# Editing a minibinder against a bacterial GntR-type protein

The target is a bacterial protein containing a GntR-type helix-turn-helix domain, a fold commonly used to bind DNA.

Target sequence: MIIELDMSSDIPIYVQLRNQIVKGIGKGELKADEKLPTVRQLAADAGVNTMTVSKAYQILKNEGFIRTDRRLGAFVADNIDMNKDFCEKLEAELELLSAEACITGMDKETFLNMCS

The starting binder is a helical miniprotein of 82 residues: SNIVRMIMQSPLSDEEKLDVAFNYIVFAFMDEVVTEDDVDDFEEFAEEVLDEIDDKRLARQYRREFYQLLRDIRIAIRRRNQ

Predicted starting complex, target first:
Amino acid sequence: MIIELDMSSDIPIYVQLRNQIVKGIGKGELKADEKLPTVRQLAADAGVNTMTVSKAYQILKNEGFIRTDRRLGAFVADNIDMNKDFCEKLEAELELLSAEACITGMDKETFLNMCS
Amino acid sequence: SNIVRMIMQSPLSDEEKLDVAFNYIVFAFMDEVVTEDDVDDFEEFAEEVLDEIDDKRLARQYRREFYQLLRDIRIAIRRRNQ
């Protein structure tokens, strides 16, 4: 797994870690039930504190993208459920993004093409 | 304890055994609301594993890493309680 961190960004490192793992799962680069690096291994590879990685993994677990076992480690979840609550959340977030795009002068067709 | 025995009887290398023990503490902290008393239990667990490791240079290295982890956990507990 390749992790790229922007140390100059205002985005907290644990959010950047969480986002890259979610993208890896969504792209199929991280497969269902695939074992993730240990917190220690990822912290060493990314050059960050273990508690930063722990926080990212906790968020991923709480969001249902990974599962953890105290003996076996962290794994990509094998059944990421897409439900009504997720769809409602997605619609709300897209509504805000489309409004922001509109404020900046982007037409609707351009916005929709970026979503493809 | 049963967890220490399971780790030490495994066919893992000394480094792998230490990594499993370290990861166990991290995930225990993630799974529950950990108290200062639980950190004392984590310290005892870590010392039990460290004492059983044959590669004593490696054990000294990991002892420092375990105590850094425990210190970080205590800081997190205290911030949560504010």
């Amino acid at each position: 797994m390749i992790i790229e961190l922007d140390m100059s960004s205002d985005i907290p490192i644990y959010v950047q870690l969480r986002n890259q793992i979610v993208k890896g799962i969504g792209k199929g680069e991280l497969k269902a039930d695939e074992k993730l690096p240990t917190v220690r291994q990822l912290a060493a590879d990314a050059g960050v504190n273990t508690m930063t990685v722990s926080k990212a993994y906790q968020i991923l677990k709480n969001e249902g993208f990974i599962r953890t076992d105290r003996r076996l480690g962290a794994f990509v979840a094998d059944n990421i459920d897409m439900n009504k609550d997720f769809c409602e959340k997605l619609e709300a977030e897209l509504e805000l993004l489309s409004a922001e795009a509109c404020i900046t002068g982007m037409d609707k067709e351009t916005f929709l093409n970026m979503c493809s | 304890s049963n967890i220490v025995r399971m780790i030490m009887q495994s066919p893992l290398s000394d480094e792998e055994k230490l990594d499993v023990a370290f990861n166990y503490i991290v995930f225990a902290f993630m799974d529950e609301v950990v108290t200062e008393d639980d950190v004392d239990d984590f310290e005892e667990f870590a010392e039990e594993v460290l004492d059983e490791i044959d590669d004593k240079r490696l054990a000294r290295q990991y002892r420092r890493e375990f105590y850094q982890l425990l210190r970080d956990i205590r800081i997190a507990i205290r911030r949560r309680n504010q």

The site on the target combines the positive side chains of Arg40, Lys61, Arg70 and Arg71 with packing surfaces around Val39, Thr50, Met51 and the stretch from Thr68 to Ala74. The binder faces it mainly with helices 2 and 4.

All structures and outcomes here are computed, so experiments might tell a different story. Each variant is compared with the parent sequence, meaning the best design up to that point.

## Valine in place of Ile3

With valine in place of Ile3, the variant scores level with the parent sequence, which is retained. Both side chains only graze target Arg71 from helix 1, so the methyl group removed probably contributes little.

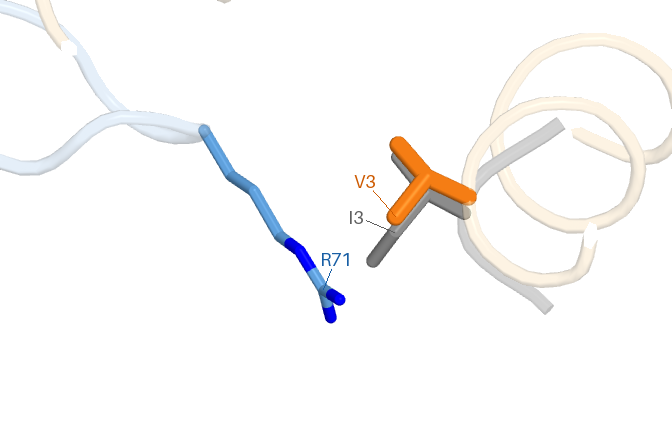
Valine (orange) in place of Ile3 (gray), with target Arg71 in blue. Here and below, any dashes link polar atoms that lie close in one sampled model; the text counts only contacts that most of the models share.

## Lysine in place of Phe27

Lysine in place of Phe27 is predicted to be severely damaging and is discarded. In helix 2, the phenylalanine lies against target Thr68, Arg70, Gly73 and Ala74, whereas the lysine variant cannot be placed reliably on the target. A broad ring probably suits the surface left open by glycine and alanine. Lysine offers less area and would bring positive charge toward target Arg70.

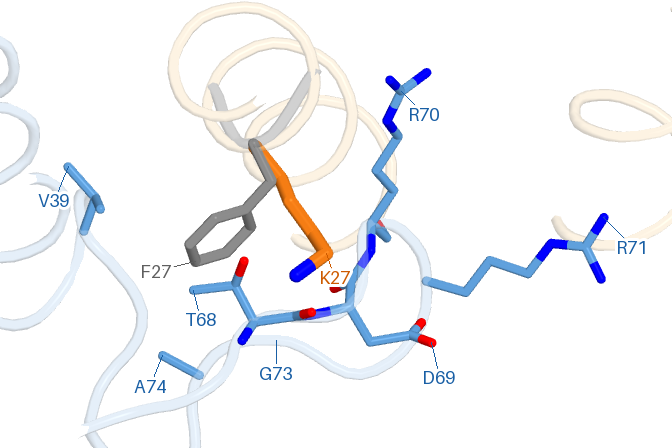
Lysine in place of Phe27, overlaid on the earlier pose, with target Thr68, Arg70, Gly73 and Ala74.

## Aspartate in place of Asn23 and arginine in place of Tyr62

The variant with aspartate in place of Asn23 and arginine in place of Tyr62 outperforms the parent sequence in silico, and both edits carry forward. Asn23, in helix 2, only brushes target Thr38, Val39 and Arg70. Aspartate settles against Thr38 and Val39 and hydrogen bonds to the latter's backbone, a natural role for a carboxylate. Binder Phe27 also gains contact with target Val39.

In helix 4, Arg62 still rests against target Arg40 but trades the tyrosine's hydrogen bond for a close approach of like charges. Aspartate looks the likelier source of the gain, but neither edit is tested alone.

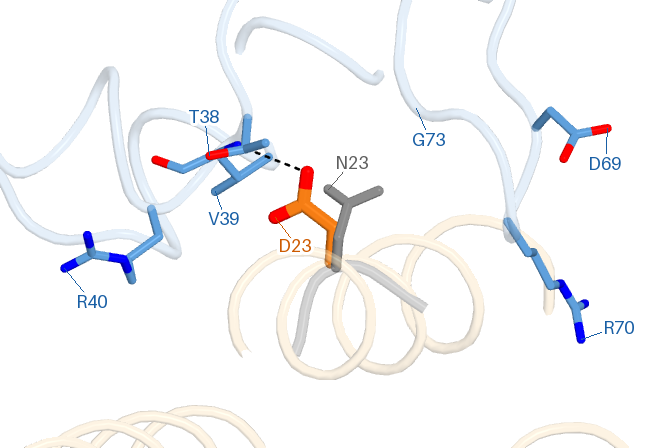
Aspartate in place of Asn23, with target Thr38, Val39, Arg40 and Arg70.

## Arginine in place of Tyr24 and valine in place of Ile73

Combining arginine in place of Tyr24 with valine in place of Ile73 is expected to give a much weaker binder, so neither is kept. In the parent sequence, Tyr24 in helix 2 leans on target Arg70, and Ile73 in helix 4 meets target Met51. The variant has no dependable modelled arrangement. Repulsion between arginines, valine's shorter reach, or both could be responsible.

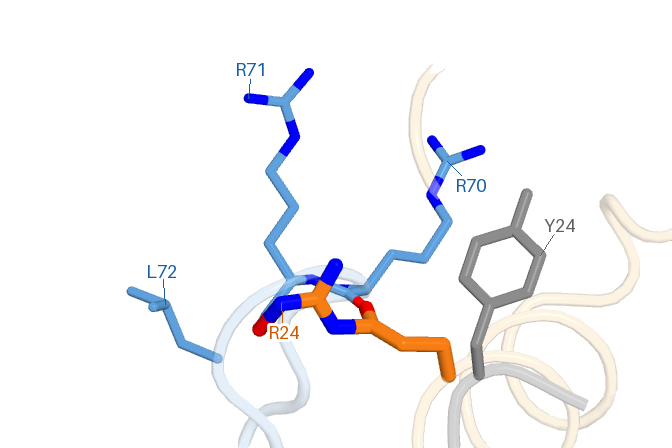
Arginine in place of Tyr24, with target Arg70, Arg71 and Leu72.

## Tryptophan in place of Ile73

Tryptophan in place of Ile73 scores below the parent sequence and is dropped. Isoleucine makes a nonpolar contact with target Met51, while with tryptophan the binder's placement becomes uncertain. Both residues are hydrophobic, which suggests that size or shape is the difficulty.

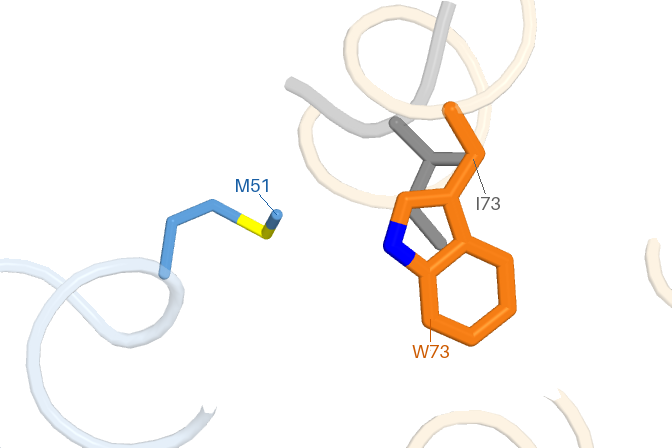
Tryptophan in place of Ile73, with target Met51.

## Serine in place of Val26

Serine in place of Val26 underperforms badly in silico, so valine stays. From the middle of helix 2, valine nestles against target Val39 and Ser54, but no convincing complex emerges with serine. A small hydroxyl side chain probably fills this space poorly and is costly to remove from water.

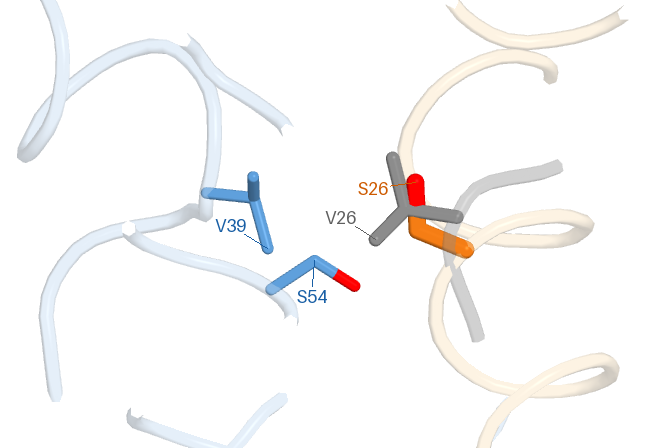
Serine in place of Val26, with target Val39 and Ser54.

## Tryptophan in place of Glu65

Putting tryptophan in place of Glu65 is predicted to be highly damaging, and the edit is rejected. The glutamate in helix 4 forms a salt bridge with target Arg40; the variant's contacts cannot be assigned with confidence. Tryptophan both removes a charge and adds a large ring, and this variant alone cannot separate those effects.

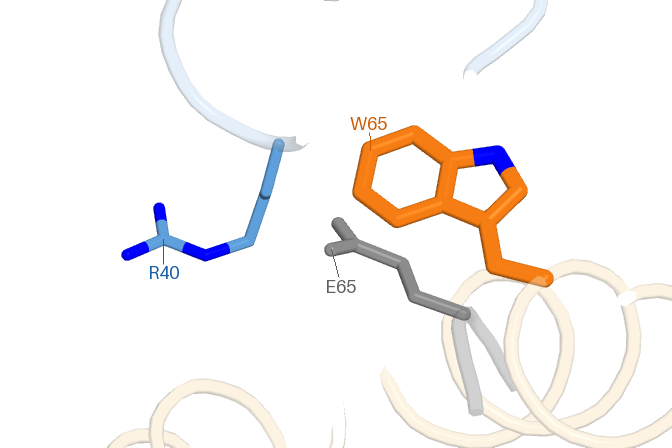
Tryptophan in place of Glu65, with target Arg40.

## Methionine in place of Phe22

Methionine in place of Phe22 is predicted to be advantageous and joins the parent sequence. Phenylalanine in helix 2 contacts target Arg40 and Thr50, while methionine keeps only Arg40.

Its neighbours shift too. Binder Asp23 gives up its packing and backbone hydrogen bond with target Val39 and gains a salt bridge to Arg40. Binder Tyr24 reaches target Arg71, and binder Phe27 gains target Thr38 while losing Tyr57. A flexible side chain may let the helix settle more favorably than a rigid ring does, so it pays to look beyond the edited residue.

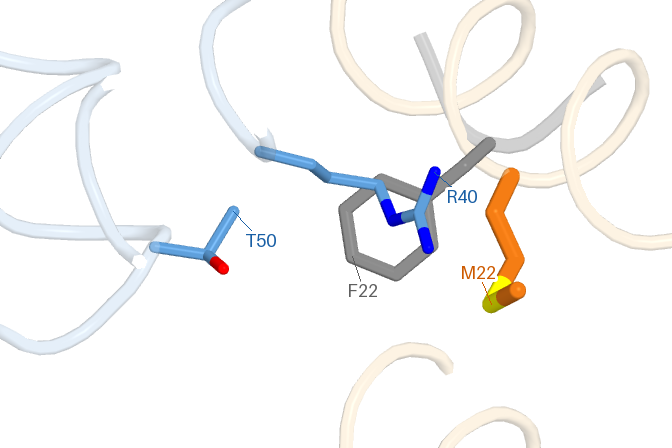
Methionine in place of Phe22, with target Arg40 and Thr50.

## Valine in place of Ile77

Valine in place of Ile77 is predicted to be tolerated without benefit, leaving the parent sequence unchanged. Neither residue makes lasting contact with the target from this helix 4 position, consistent with a small trim having little effect.

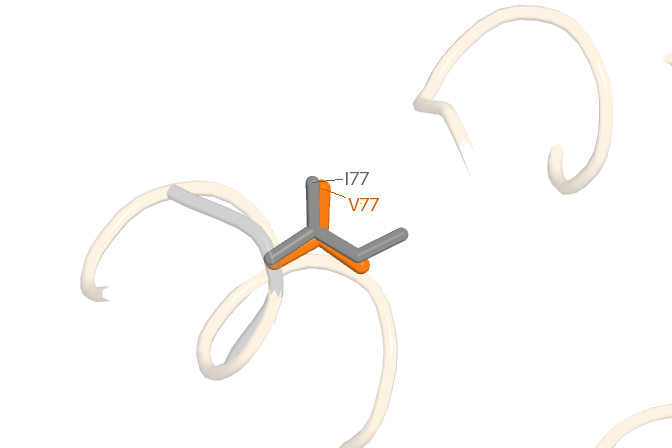
Valine in place of Ile77, with no target residue near enough to show.

## Lysine in place of Gln9

Lysine in place of Gln9 makes no appreciable difference in silico and is not adopted. This helix 1 position has no steady partner on the target before or after, so the added charge probably stays in solvent.

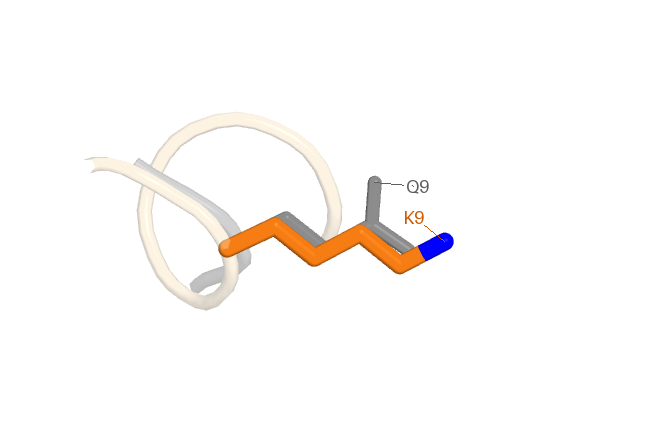
Lysine in place of Gln9, with no target residue within drawing range.

## Glutamine in place of Glu65

The variant with glutamine in place of Glu65 scores about even with the parent sequence, which keeps glutamate. The salt bridge to target Arg40 dwindles to a glancing contact, so it appears dispensable in this background. That makes bulk a likelier explanation than lost charge for the earlier tryptophan result.

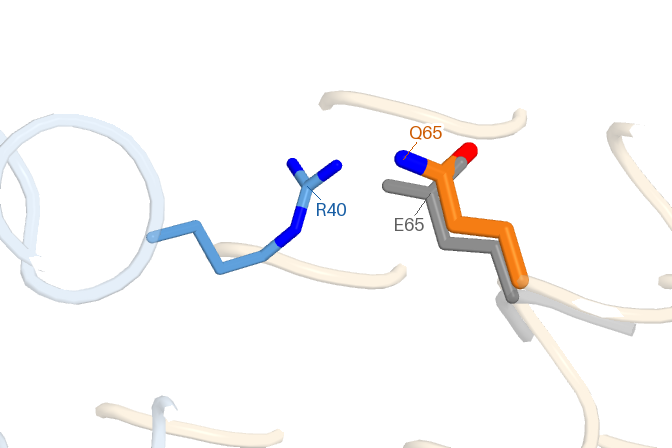
Glutamine in place of Glu65, with target Arg40.

## Glutamate in place of Asp19

With glutamate in place of Asp19, the variant is expected to be a weaker binder and is set aside. Both acids form a salt bridge from helix 2 to target Arg40, so the contacts do not explain the loss. The longer side chain may be harder to hold in a suitable geometry.

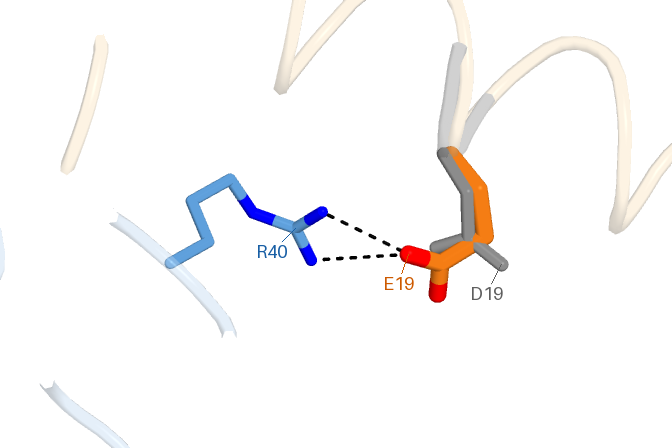
Glutamate in place of Asp19, with target Arg40.

## Tyrosine in place of Ala76

Tyrosine in place of Ala76 scores far below the parent sequence, so alanine remains. Alanine in helix 4 hardly reaches target Met51, whereas tyrosine presses against it. Binder Glu32 gains a salt bridge to target Arg70, but binder Leu69 loses contact with target Thr50. The ring may wedge helix 4 out of position, at a cost the new contacts cannot repay.

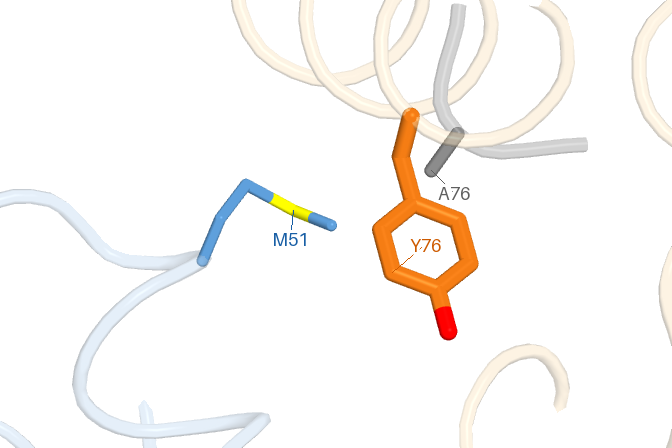
Tyrosine in place of Ala76, with target Met51.

## Glutamate in place of Tyr24

Glutamate in place of Tyr24 is expected to make a far weaker binder and is not kept. Tyrosine lies against target Arg70 and Arg71, while glutamate only skims them, and binder Asp31 loses its salt bridge to Arg70. Although an acid complements their charge, the ring probably gives these arginines a surface to rest on and helps position Arg70 for pairing.

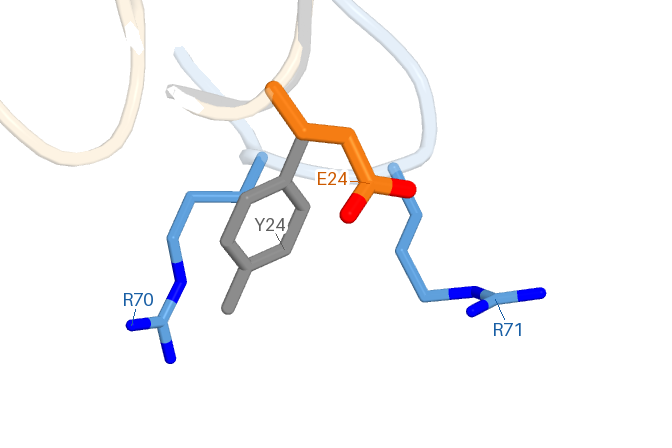
Glutamate in place of Tyr24, with target Arg70 and Arg71.

## Glutamate in place of Met6

Glutamate in place of Met6 scores above the parent sequence and is carried forward. Methionine's packing contact from helix 1 to target Arg71 becomes a salt bridge. This position apparently lets a carboxylate reach the arginine's charged tip, while binder Tyr24 continues to supply packing.

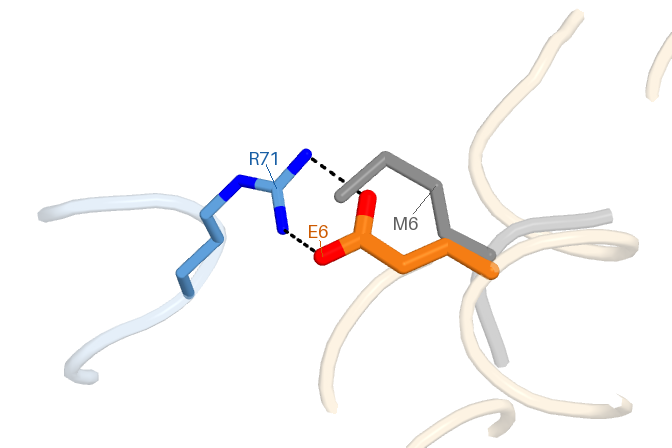
Glutamate in place of Met6, with target Arg71.

## Glutamate in place of Gln9

Glutamate in place of Gln9 is predicted to be neutral, and glutamine stays. Neither side chain engages the target steadily, although binder Asp31 gains packing against target Arg70. With lysine also tolerated, position 9 seems indifferent to charge.

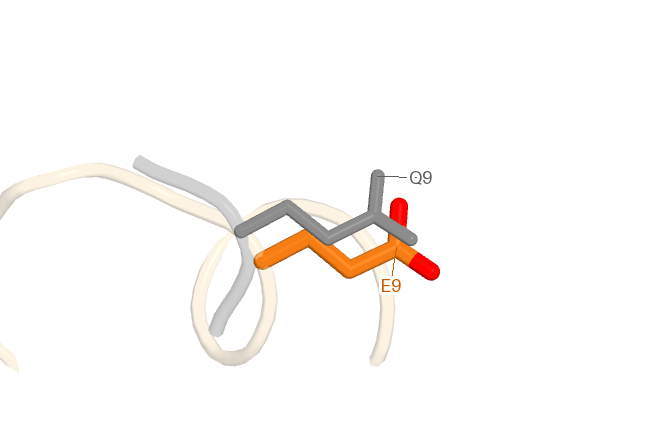
Glutamate in place of Gln9, with no target residue close enough to appear.

## Phenylalanine in place of Tyr24 and glutamine in place of Val33

Together, phenylalanine in place of Tyr24 and glutamine in place of Val33 underperform in silico, and the parent sequence stands. Phenylalanine keeps contact with target Arg70 but loses Arg71. In the loop after helix 2, glutamine gives up valine's faint touch on target Arg70.

Elsewhere, binder Glu32 gains a salt bridge to that arginine, while binder Val26 and Leu69 both part from target Thr50. The tyrosine hydroxyl may matter, but its removal cannot be separated from the loop edit.

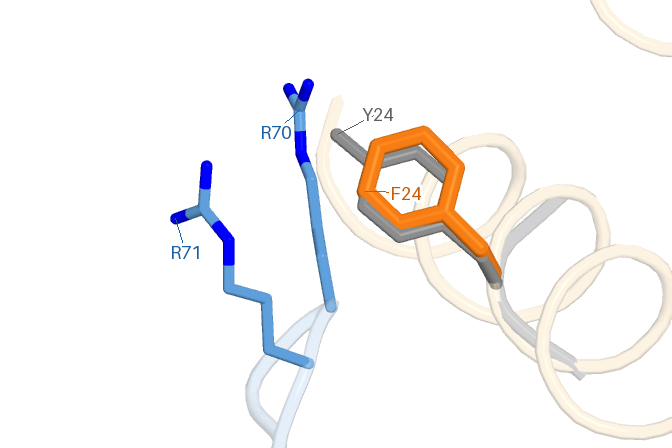
Phenylalanine in place of Tyr24, with target Arg70 and Arg71.

## The final design

The best design overall carries glutamate in place of Met6, methionine in place of Phe22, aspartate in place of Asn23 and arginine in place of Tyr62. It far outperforms the starting binder in silico, and its interface is predicted with confidence.

Final sequence: SNIVREIMQSPLSDEEKLDVAMDYIVFAFMDEVVTEDDVDDFEEFAEEVLDEIDDKRLARQRRREFYQLLRDIRIAIRRRNQ

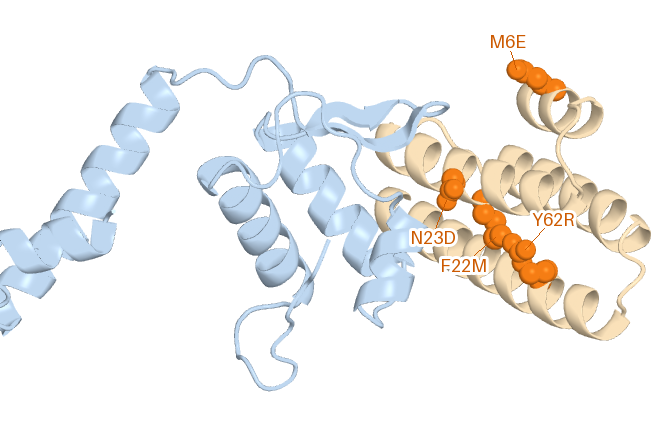
The final complex, with the target pale blue, the binder pale orange and the side chains that differ from the start as orange spheres.

## What this target wants from a binder

The predictions favor a largely nonpolar centre on binder helix 2. Aromatic Phe27 covers target Thr38, Val39 and the surface around Gly73, compact Val26 sits against target Val39, and Tyr24 supports target Arg70 and Arg71. Flexible methionine is preferred to phenylalanine at position 22. Binder Phe29, Met30, Asp31 and Asp72 extend the modelled interface, though no variant tests them.

Around this centre, the predictions favor well-placed acids: binder Glu6 facing target Arg71, and the short Asp19 facing target Arg40. Binder Asp23 also pairs with Arg40, although its benefit is seen only together with binder Arg62. Position 65 accepts glutamate or glutamine, and near target Met51, helix 4 fares best with its original isoleucine at 73 and alanine at 76.

The predictions argue against large rings at binder positions 65, 73 and 76, and against exchanging the packing residues at 24, 26 and 27 for charged or small polar ones. The edits tried at peripheral positions 3, 9 and 77 change little. Even on this arginine-rich site, negative charge appears useful only where it reaches a partner without sacrificing important packing.